The target was the minor capsid protein from Ligilactobacillus, possibly a single domain of it.

Target sequence: MATDLQAVLADNIQKELNISLVAGFLDPRKPNSIALTRLPGSHVVDEDYNGTQDVLYNFEITMQVASGDYSALKKAQEQLFVISDYLESITDLKEYDEKGQEVTKDFEFETLEVQSAPAELMADLKTVRCGLEIGVTVLKNRYKRSN

Starting binder sequence: GLLSRRELSEAQFRAFEDFHERLREAFPDDDEYDAAYDDMIRYFNGLFDEDFRSAEEMERAFNRVFDRFLDEARRR

This is the structural model for those sequences.
């Protein structure tokens, strides 16, 4: 089964912080949930003579709370700061099997950058969405495709 | 110009709010919904490699992919 950067990143966050989040999109019917969401615009940012590419993938981590629930909003922002601090500490991403054993990744992690402080991203009459923006750079070889 | 990161996030979020609702209507059982949701996500993988010049362009592309997914899922 092919390994997905989004899924591996989500697993690392969940394991390290002992929290639950969805690798996908927020479900409006599940309040106070956390999602790791991929954004468009991924692209090759550099390439060497051997076909090794630096590929940038864009993500955000988002939470949704009820509008006017200032206690929940405060807690969501605090949790996003905890997540941001963890992400800034990452020097590698580890993939684990169902037994908790580390396995070889299908990609080579290079860097992760938290590109924003936790902020309100969107609000309407019923909900507030807040989150933080993330860029992850990995190494891939254009001539060697494993997945 | 290309859309800003925030504009992309807003457009994507609005599209997927709609997709979640339509998916629940099509698959009201929670286990079926979860399985369909996981399947749906794979249909969008190619779109994350694209650049969009407007929220409308992005929303049209996302809706086209979702409609194709849902049509195929219902035939099964």
């Amino acid at each position: 089964m092919a390994t997905d950067l989004q899924a591996v990143l989500a697993d690392n966050i969940q394991k390290e912080l002992n929290i639950s989040l969805v690798a996908g999109f927020l479900d409006p019917r599940k309040p106070n949930s956390i999602a790791l969401t991929r954004l468009p615009g991924s692209h090759v940012v550099d390439e060497d003579y051997n076909g090794t590419q630096d590929v940038l993938y864009n993500f955000e981590i988002t939470m949704q709370v009820a509008s006017g629930d200032y206690s929940a909003l405060k807690k969501a922002q605090e949790q996003l700061f905890v997540i941001s601090d963890y992400l800034e500490s990452i020097t590698d991403l580890k993939e684990y099997d169902e037994k908790g054993q580390e396995v070889t990744k299908d990609f080579e992690f290079e860097t992760l950058e938290v590109q924003s402080a936790p902020a309100e991203l969107m609000a309407d009459l019923k909900t507030v969405r807040c989150g933080l923006e993330i860029g992850v750079t990995v190494l891939k070889n254009r001539y060697k495709r494993s997945n | 110009g290309l859309l800003s990161r925030r504009e992309l996030s807003e457009a994507q979020f609005r599209a997927f709010e709609d997709f979640h609702e339509r998916l629940r209507e099509a698959f009201p059982d929670d286990d079926e919904y979860d399985a369909a949701y996981d399947d749906m996500i794979r249909y969008f993988n190619g779109l994350f490699d694209e650049d969009f010049r407007s929220a409308e362009e992005m929303e049209r592309a996302f809706n086209r992919v979702f409609d194709r997914f849902l049509d195929e899922a219902r035939r099964r």

All structures and binding effects described here were predicted by computation, and experiments might show otherwise.

The first variant was F48Y+D51R. Binder Phe48, in helix 2, lay against target Phe25, Arg38, Leu39 and Pro40, while binder Asp51, in the following loop, grazed target Gly41. Relative to the starting design, predicted affinity was maintained. Tyr48 kept most of the packing but lost target Phe25, and Arg51 reached target His43. Neither edit was kept.

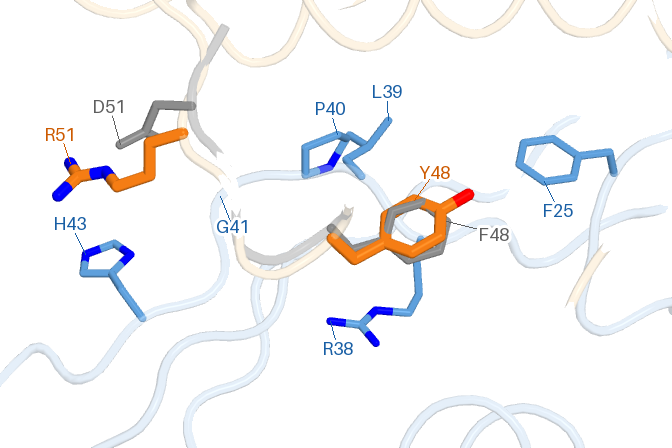
F48Y+D51R near target Phe25 and Arg38 to His43, with old side chains gray, new ones orange and target residues blue. Here and below, any dashes link polar atoms that lie close in one sampled model; the discussion ignores those that don't recur across predictions.

Next, F48Y alone added a hydroxyl to the binder ring beside target Phe25 and Pro40. Built from the running best, still the starting design, this variant was predicted to bind neither more strongly nor more weakly. Tyr48 again lost target Phe25 but preserved the backbone hydrogen bonds to target Gly41 and Ser42, so the hydroxyl seemed merely tolerated.

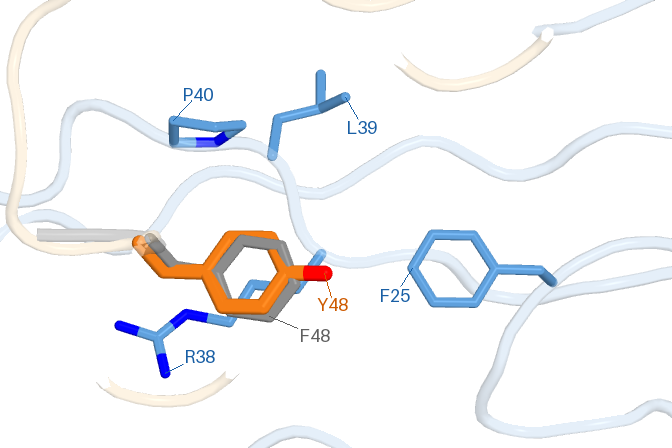
F48Y beside target Phe25, Arg38, Leu39 and Pro40.

H20F+R24H altered helix 1. Binder His20 had hydrogen-bonded to the backbone of target Leu26 and touched Asp27 and Pro28; binder Arg24 had paired with target Asp27 but sat near the like-charged Arg29. Calculations indicated that the edits favored complex formation, and the variant became the running best. Phe20 spread across target Phe25 through Pro28, His24 rested against target Arg29, and binder Tyr33 gained a hydrogen bond to target Asp27. Broader nonpolar contact and reduced repulsion may both have helped.

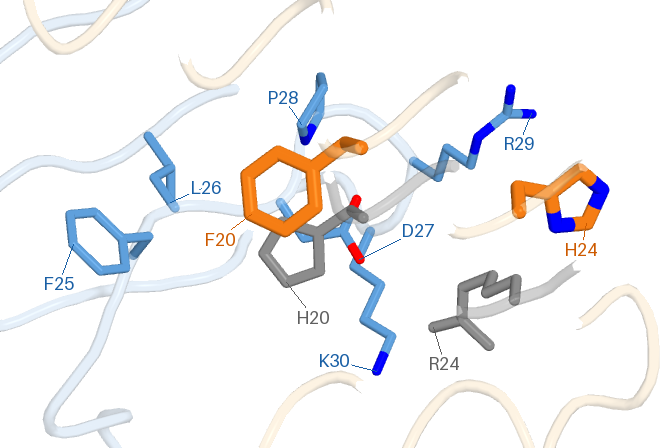
H20F+R24H along the target loop from Phe25 to Lys30.

F20L+F48Y exchanged the binder rings covering target Phe25 to Pro28 and Arg38 to Pro40, respectively. The predicted hold on the target was looser. Leu20 touched only target Asp27, and binder Leu8 lost target Pro40. Since F48Y had been neutral earlier, the likelier cause was that leucine covered less of the loop than a flat ring.

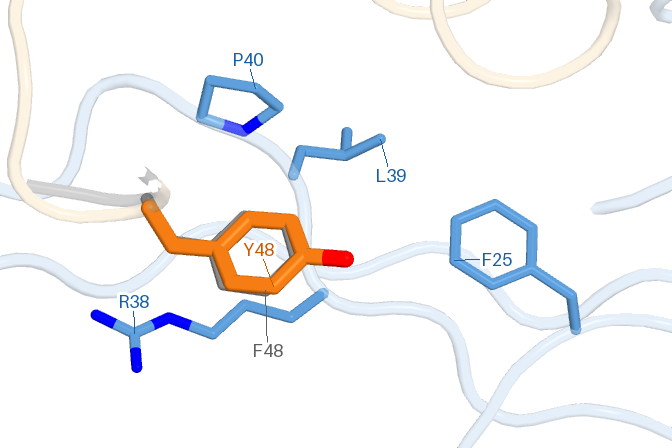
F48Y with target Phe25, Arg38, Leu39 and Pro40.

The binder was then altered by F16Y+F62I. Its Phe16, in helix 1, had contacted target Phe25, and its Phe62, in helix 3, target Pro40. The modelled grip was greatly loosened. Tyr16 retained its partner, whereas Ile62 made no lasting target contact. Uncovering the proline was a plausible cause, although the added hydroxyl could also have contributed.

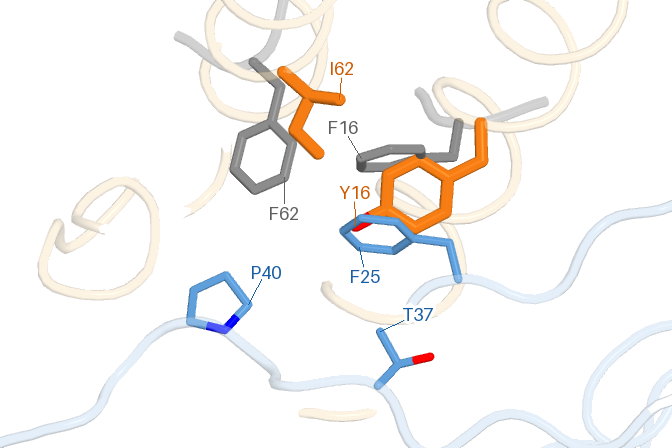
F16Y+F62I near target Phe25, Thr37 and Pro40.

R5L+F48A replaced binder Arg5, which hydrogen-bonded from helix 1 to target Asn58 and Gln115, along with the ring spanning target Phe25 and Arg38 to Pro40. Against the running best, predicted affinity decreased. Leu5 still touched its neighbors but could not form side-chain hydrogen bonds, and Ala48 retained only target Arg38. Either loss could explain the result.

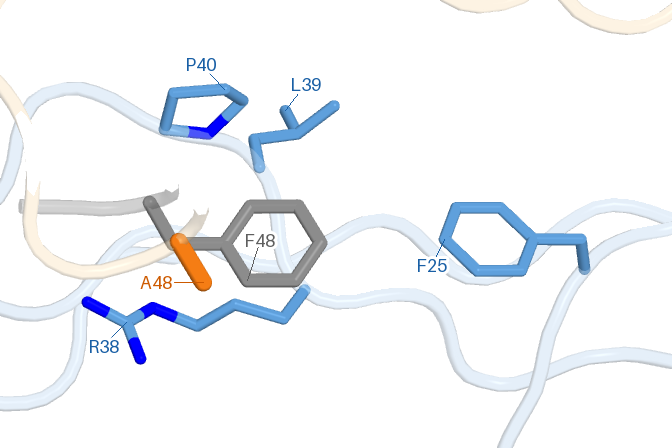
F48A opposite target Phe25, Arg38, Leu39 and Pro40.

E50T changed a binder loop residue whose backbone hydrogen-bonded to that of target Gly41. The variant was predicted to be a far weaker binder than the running best. It could not be placed reliably on the target, so its contacts were unknown. Threonine branches close to the backbone and might have distorted the loop, but this remained conjecture.

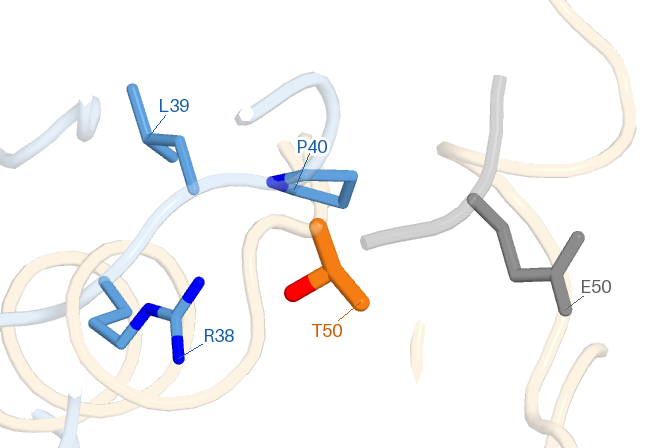
E50T overlaid on the earlier design's pose, near target Arg38, Leu39 and Pro40.

F62V shrank the helix 3 residue that rested against target Pro40. Calculations indicated that this strongly disfavored complex formation. Val62, like Ile62 before it, had no persistent target contact. Proline packs well against aromatic rings, and these shorter, branched side chains apparently could not reach it; they may also have supported the binder's core less well.

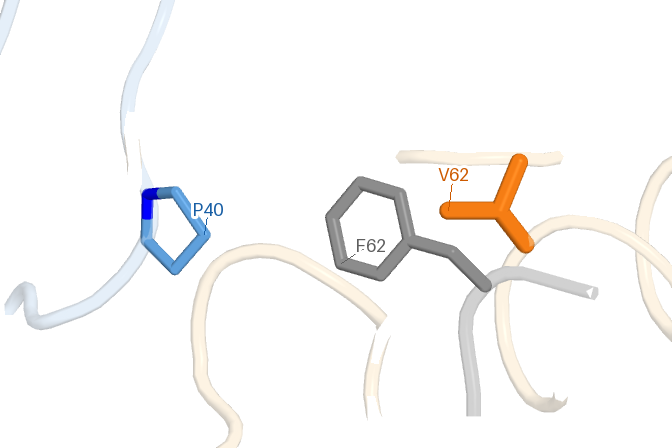
F62V across from target Pro40.

E21H replaced a glutamate in binder helix 1 that only brushed target Arg29. The computed hold was neither tighter nor looser, and the edit was dropped. His21 made no regular contact, suggesting that this position lay at the margin of the interface.

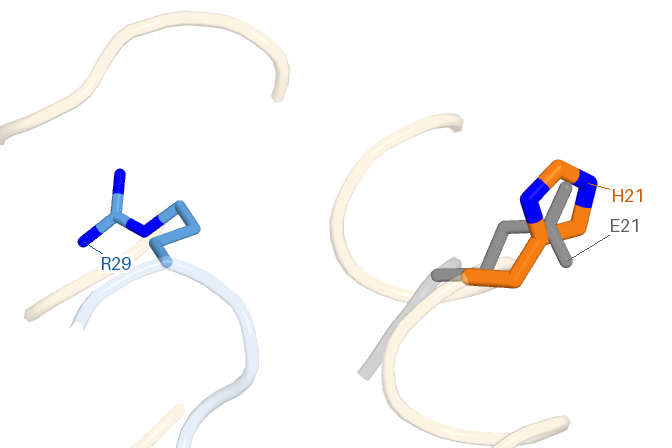
E21H near target Arg29.

Y37A removed the binder's helix 2 tyrosine that hydrogen-bonded to the backbone of target Phe25. The predicted grip stayed about as it was, and tyrosine was retained. Ala37 lost contact with the target and binder Phe48 lost some of its interactions, but binder Phe44 met target Phe25 and binder Arg5 paired with target Glu133. These gains may have compensated.

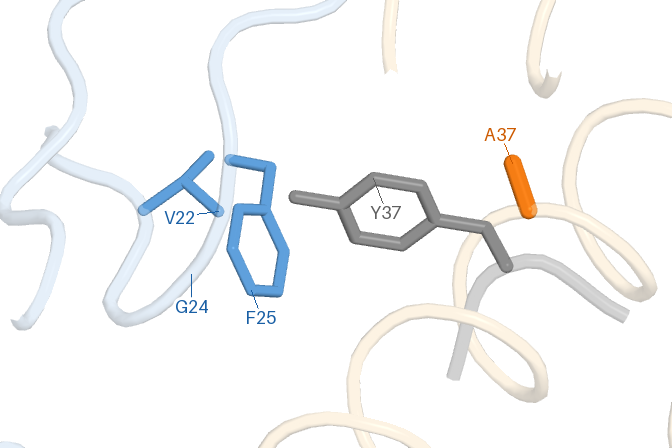
Y37A near target Val22, Gly24 and Phe25.

F20A stripped away the binder ring lying along target Phe25 to Pro28. Predicted affinity fell below that of the running best. Ala20 reached only target Pro28, and binder Asp34 came near the like-charged target Asp27. This single edit supported the inference that position 20 benefited from a broad side chain covering the loop.

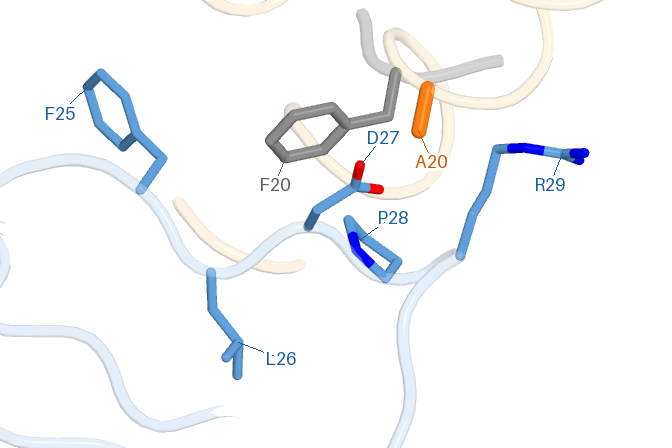
F20A beside the target loop from Phe25 to Arg29.

F16Q put a polar amide in place of a binder ring touching target Phe25. The variant was predicted to be the stronger binder and became the running best. Gln16 still touched Phe25; binder Gln12 lost that contact, while binder Phe44 gained it and binder Ile41 met target Gly24. A slimmer, more flexible side chain may have let helix 2 settle closer.

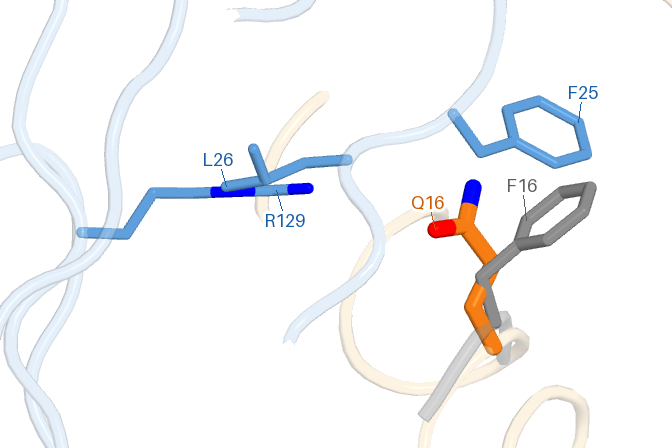
F16Q among target Phe25, Leu26 and Arg129.

D51R, now on its own, reversed the charge of the binder loop residue that skimmed target Gly41. Calculations indicated that it favored complex formation, and it was carried forward. Arg51 lay against target Gly41 and His43, probably thanks to its greater reach. Its neutral showing in the first variant might have reflected the accompanying F48Y or the different background.

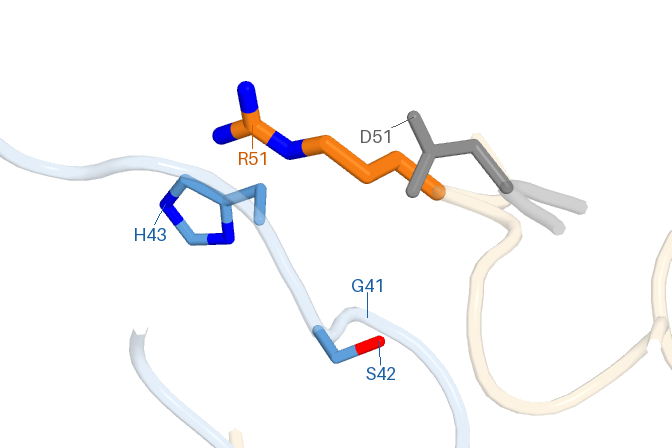
D51R alongside target Gly41, Ser42 and His43.

Q12S+Q16F edited helix 1, where binder Gln12 hydrogen-bonded to the backbone of target Arg38 and touched Leu39, and binder Gln16 touched target Phe25. The predicted hold became much looser. Both new residues contacted Phe25, but Ser12 lost the hydrogen bond and binder Ile41 lost Phe25. Serine was probably too short, and restoring Phe16 undid an earlier gain, so both edits were suspect.

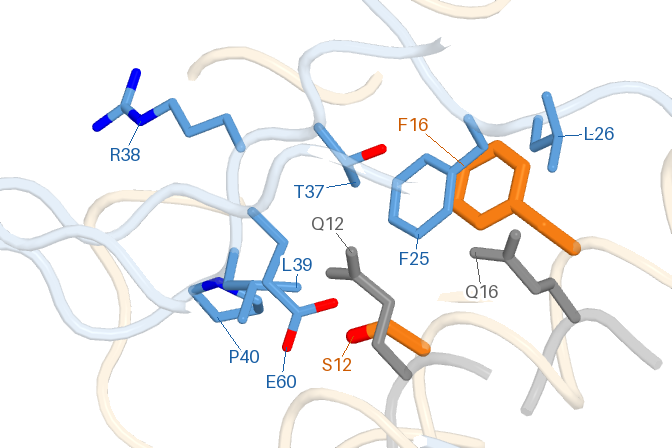
Q12S+Q16F near target Phe25, Arg38, Leu39 and Glu60.

F13Q+E17Q also altered helix 1. Binder Phe13 had lain against target Met122 and Arg129, while binder Glu17 had no stable contact. The modelled grip was tightened, giving a new running best. Gln13 hydrogen-bonded to target Glu60 and Arg129 while touching Leu121 and Met122, and Gln17 also met Met122. Binder Ser9 and Gln12 gained hydrogen bonds to target Glu133 and Glu60, respectively. An amide both donates and accepts hydrogen bonds, which plausibly suited these mixed charges, although neither edit was tested alone.

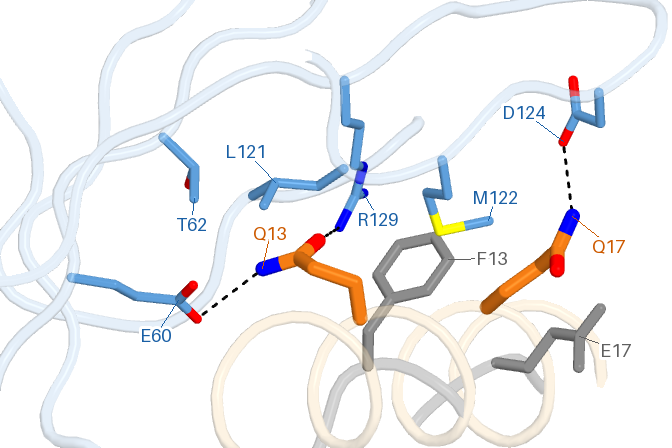
F13Q+E17Q facing target Glu60, Leu121, Met122, Asp124 and Arg129.

S9K+Q13L replaced binder Ser9, hydrogen-bonded to target Glu60 and Glu133, and binder Gln13, bonded to target Glu60 and Arg129. Predicted affinity dropped sharply from the running best. Lys9 formed salt bridges with both glutamates, but Leu13 touched only target Met122, and binder Arg5 lost target Asn58, Glu113 and Gln115. The long lysine may have displaced the helix, while leucine could not sustain the polar network.

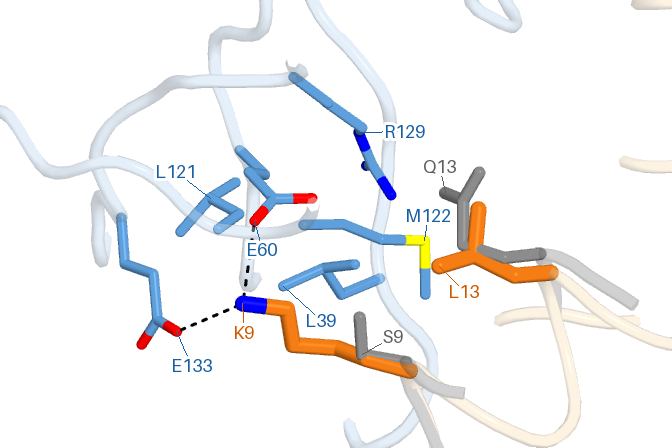
S9K+Q13L near target Glu60, Met122, Arg129 and Glu133, with the old binder overlaid on the new pose.

F20D+D49Q changed the binder ring over target Phe25, Asp27 and Pro28, and the helix 2 aspartate that paired with target Arg38 and hydrogen-bonded to Ser42. This variant was predicted to be the weaker binder. Asp20 kept only target Pro28, Gln49 lost the salt bridge, and binder Tyr33 lost target Asp27. Reduced loop coverage fitted the earlier results at position 20, though the missing charge pair may also have mattered.

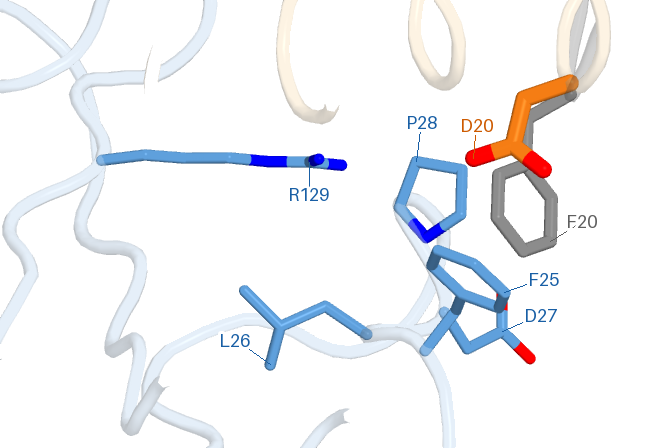
F20D next to target Phe25, Asp27 and Pro28.

R6V+Q13F removed polar side chains from helix 1. Binder Arg6 had bonded to target Ser116, the Ala117 backbone and Glu133, and binder Gln13 to target Glu60 and Arg129. Calculations indicated that the edits disfavored complex formation. Val6 scarcely reached Glu133, and Phe13 lay against target Met122 and Arg129 without hydrogen bonding. Nonpolar groups seemed a poor match for this charged surface, though the two effects could not be separated.

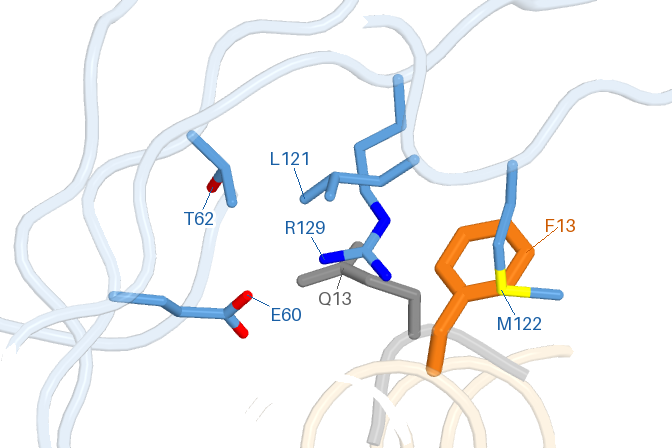
Q13F facing target Glu60, Met122 and Arg129.

F48W enlarged the binder ring resting against target Phe25 and Arg38 to Pro40. The predicted hold was essentially unchanged, and phenylalanine stayed. Trp48 preserved the packing and backbone hydrogen bonds, but binder Asp49 lost its salt bridge to target Arg38. The site apparently accepted a larger ring without rewarding it.

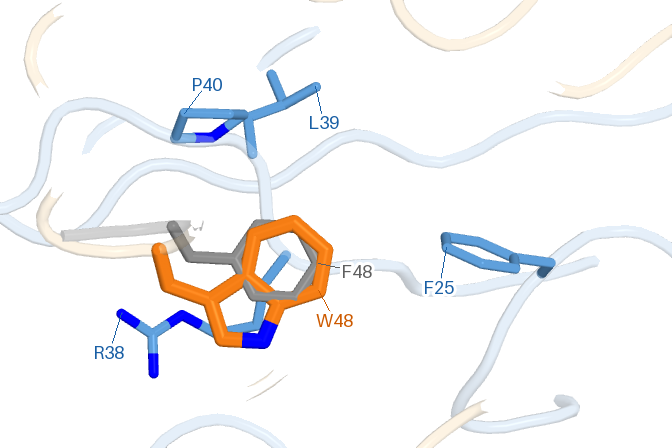
F48W against target Phe25, Arg38, Leu39 and Pro40.

The best design overall carried F13Q+F16Q+E17Q+H20F+R24H+D51R. It was predicted to bind far better than the starting design, with a confidently modelled interface.

Final binder sequence: GLLSRRELSEAQQRAQQDFFERLHEAFPDDDEYDAAYDDMIRYFNGLFDERFRSAEEMERAFNRVFDRFLDEARRR

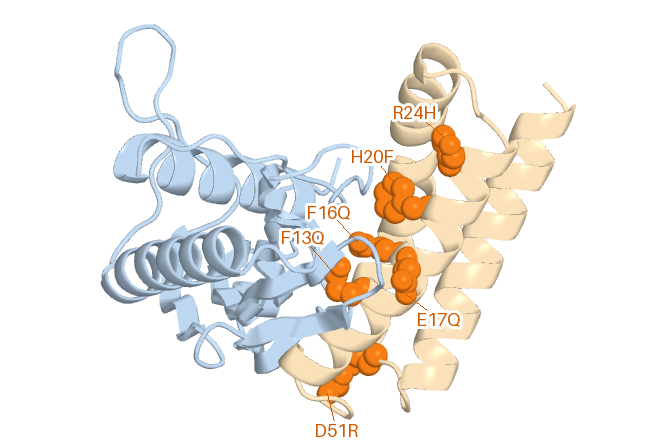
The final complex, with the target pale blue, the binder pale orange and side chains that differ from the start as orange spheres.

The predictions favored a binder that covered the target's loops with aromatic rings. Binder Phe20 suited the stretch from target Phe25 to Pro28, and binder Phe62 suited target Pro40. At binder position 48, phenylalanine, tyrosine and tryptophan served about equally. Beside target Phe25, however, binder position 16 did better with glutamine, which also hydrogen-bonded to target Arg129 in the final design.

Across the target's strands, the predictions favored polar side chains on helix 1, on evidence drawn from paired edits: arginines at binder positions 5 and 6, a small serine at 9, and glutamines at 12, 13 and 17. Together these engaged target Asn58, Glu60, Met122, Arg129 and Glu133. Along target Arg38 to His43, the preferred arrangement kept binder Asp49 and the backbone bond from binder Glu50, and added the long Arg51. Binder positions 21 and 37 tolerated the edits tried.

The predictions argued against smaller side chains at binder positions 20 and 62 and threonine at 50. Less certainly, they disfavored alanine at 48, lysine at 9, serine at 12, and nonpolar residues at 5, 6 and 13.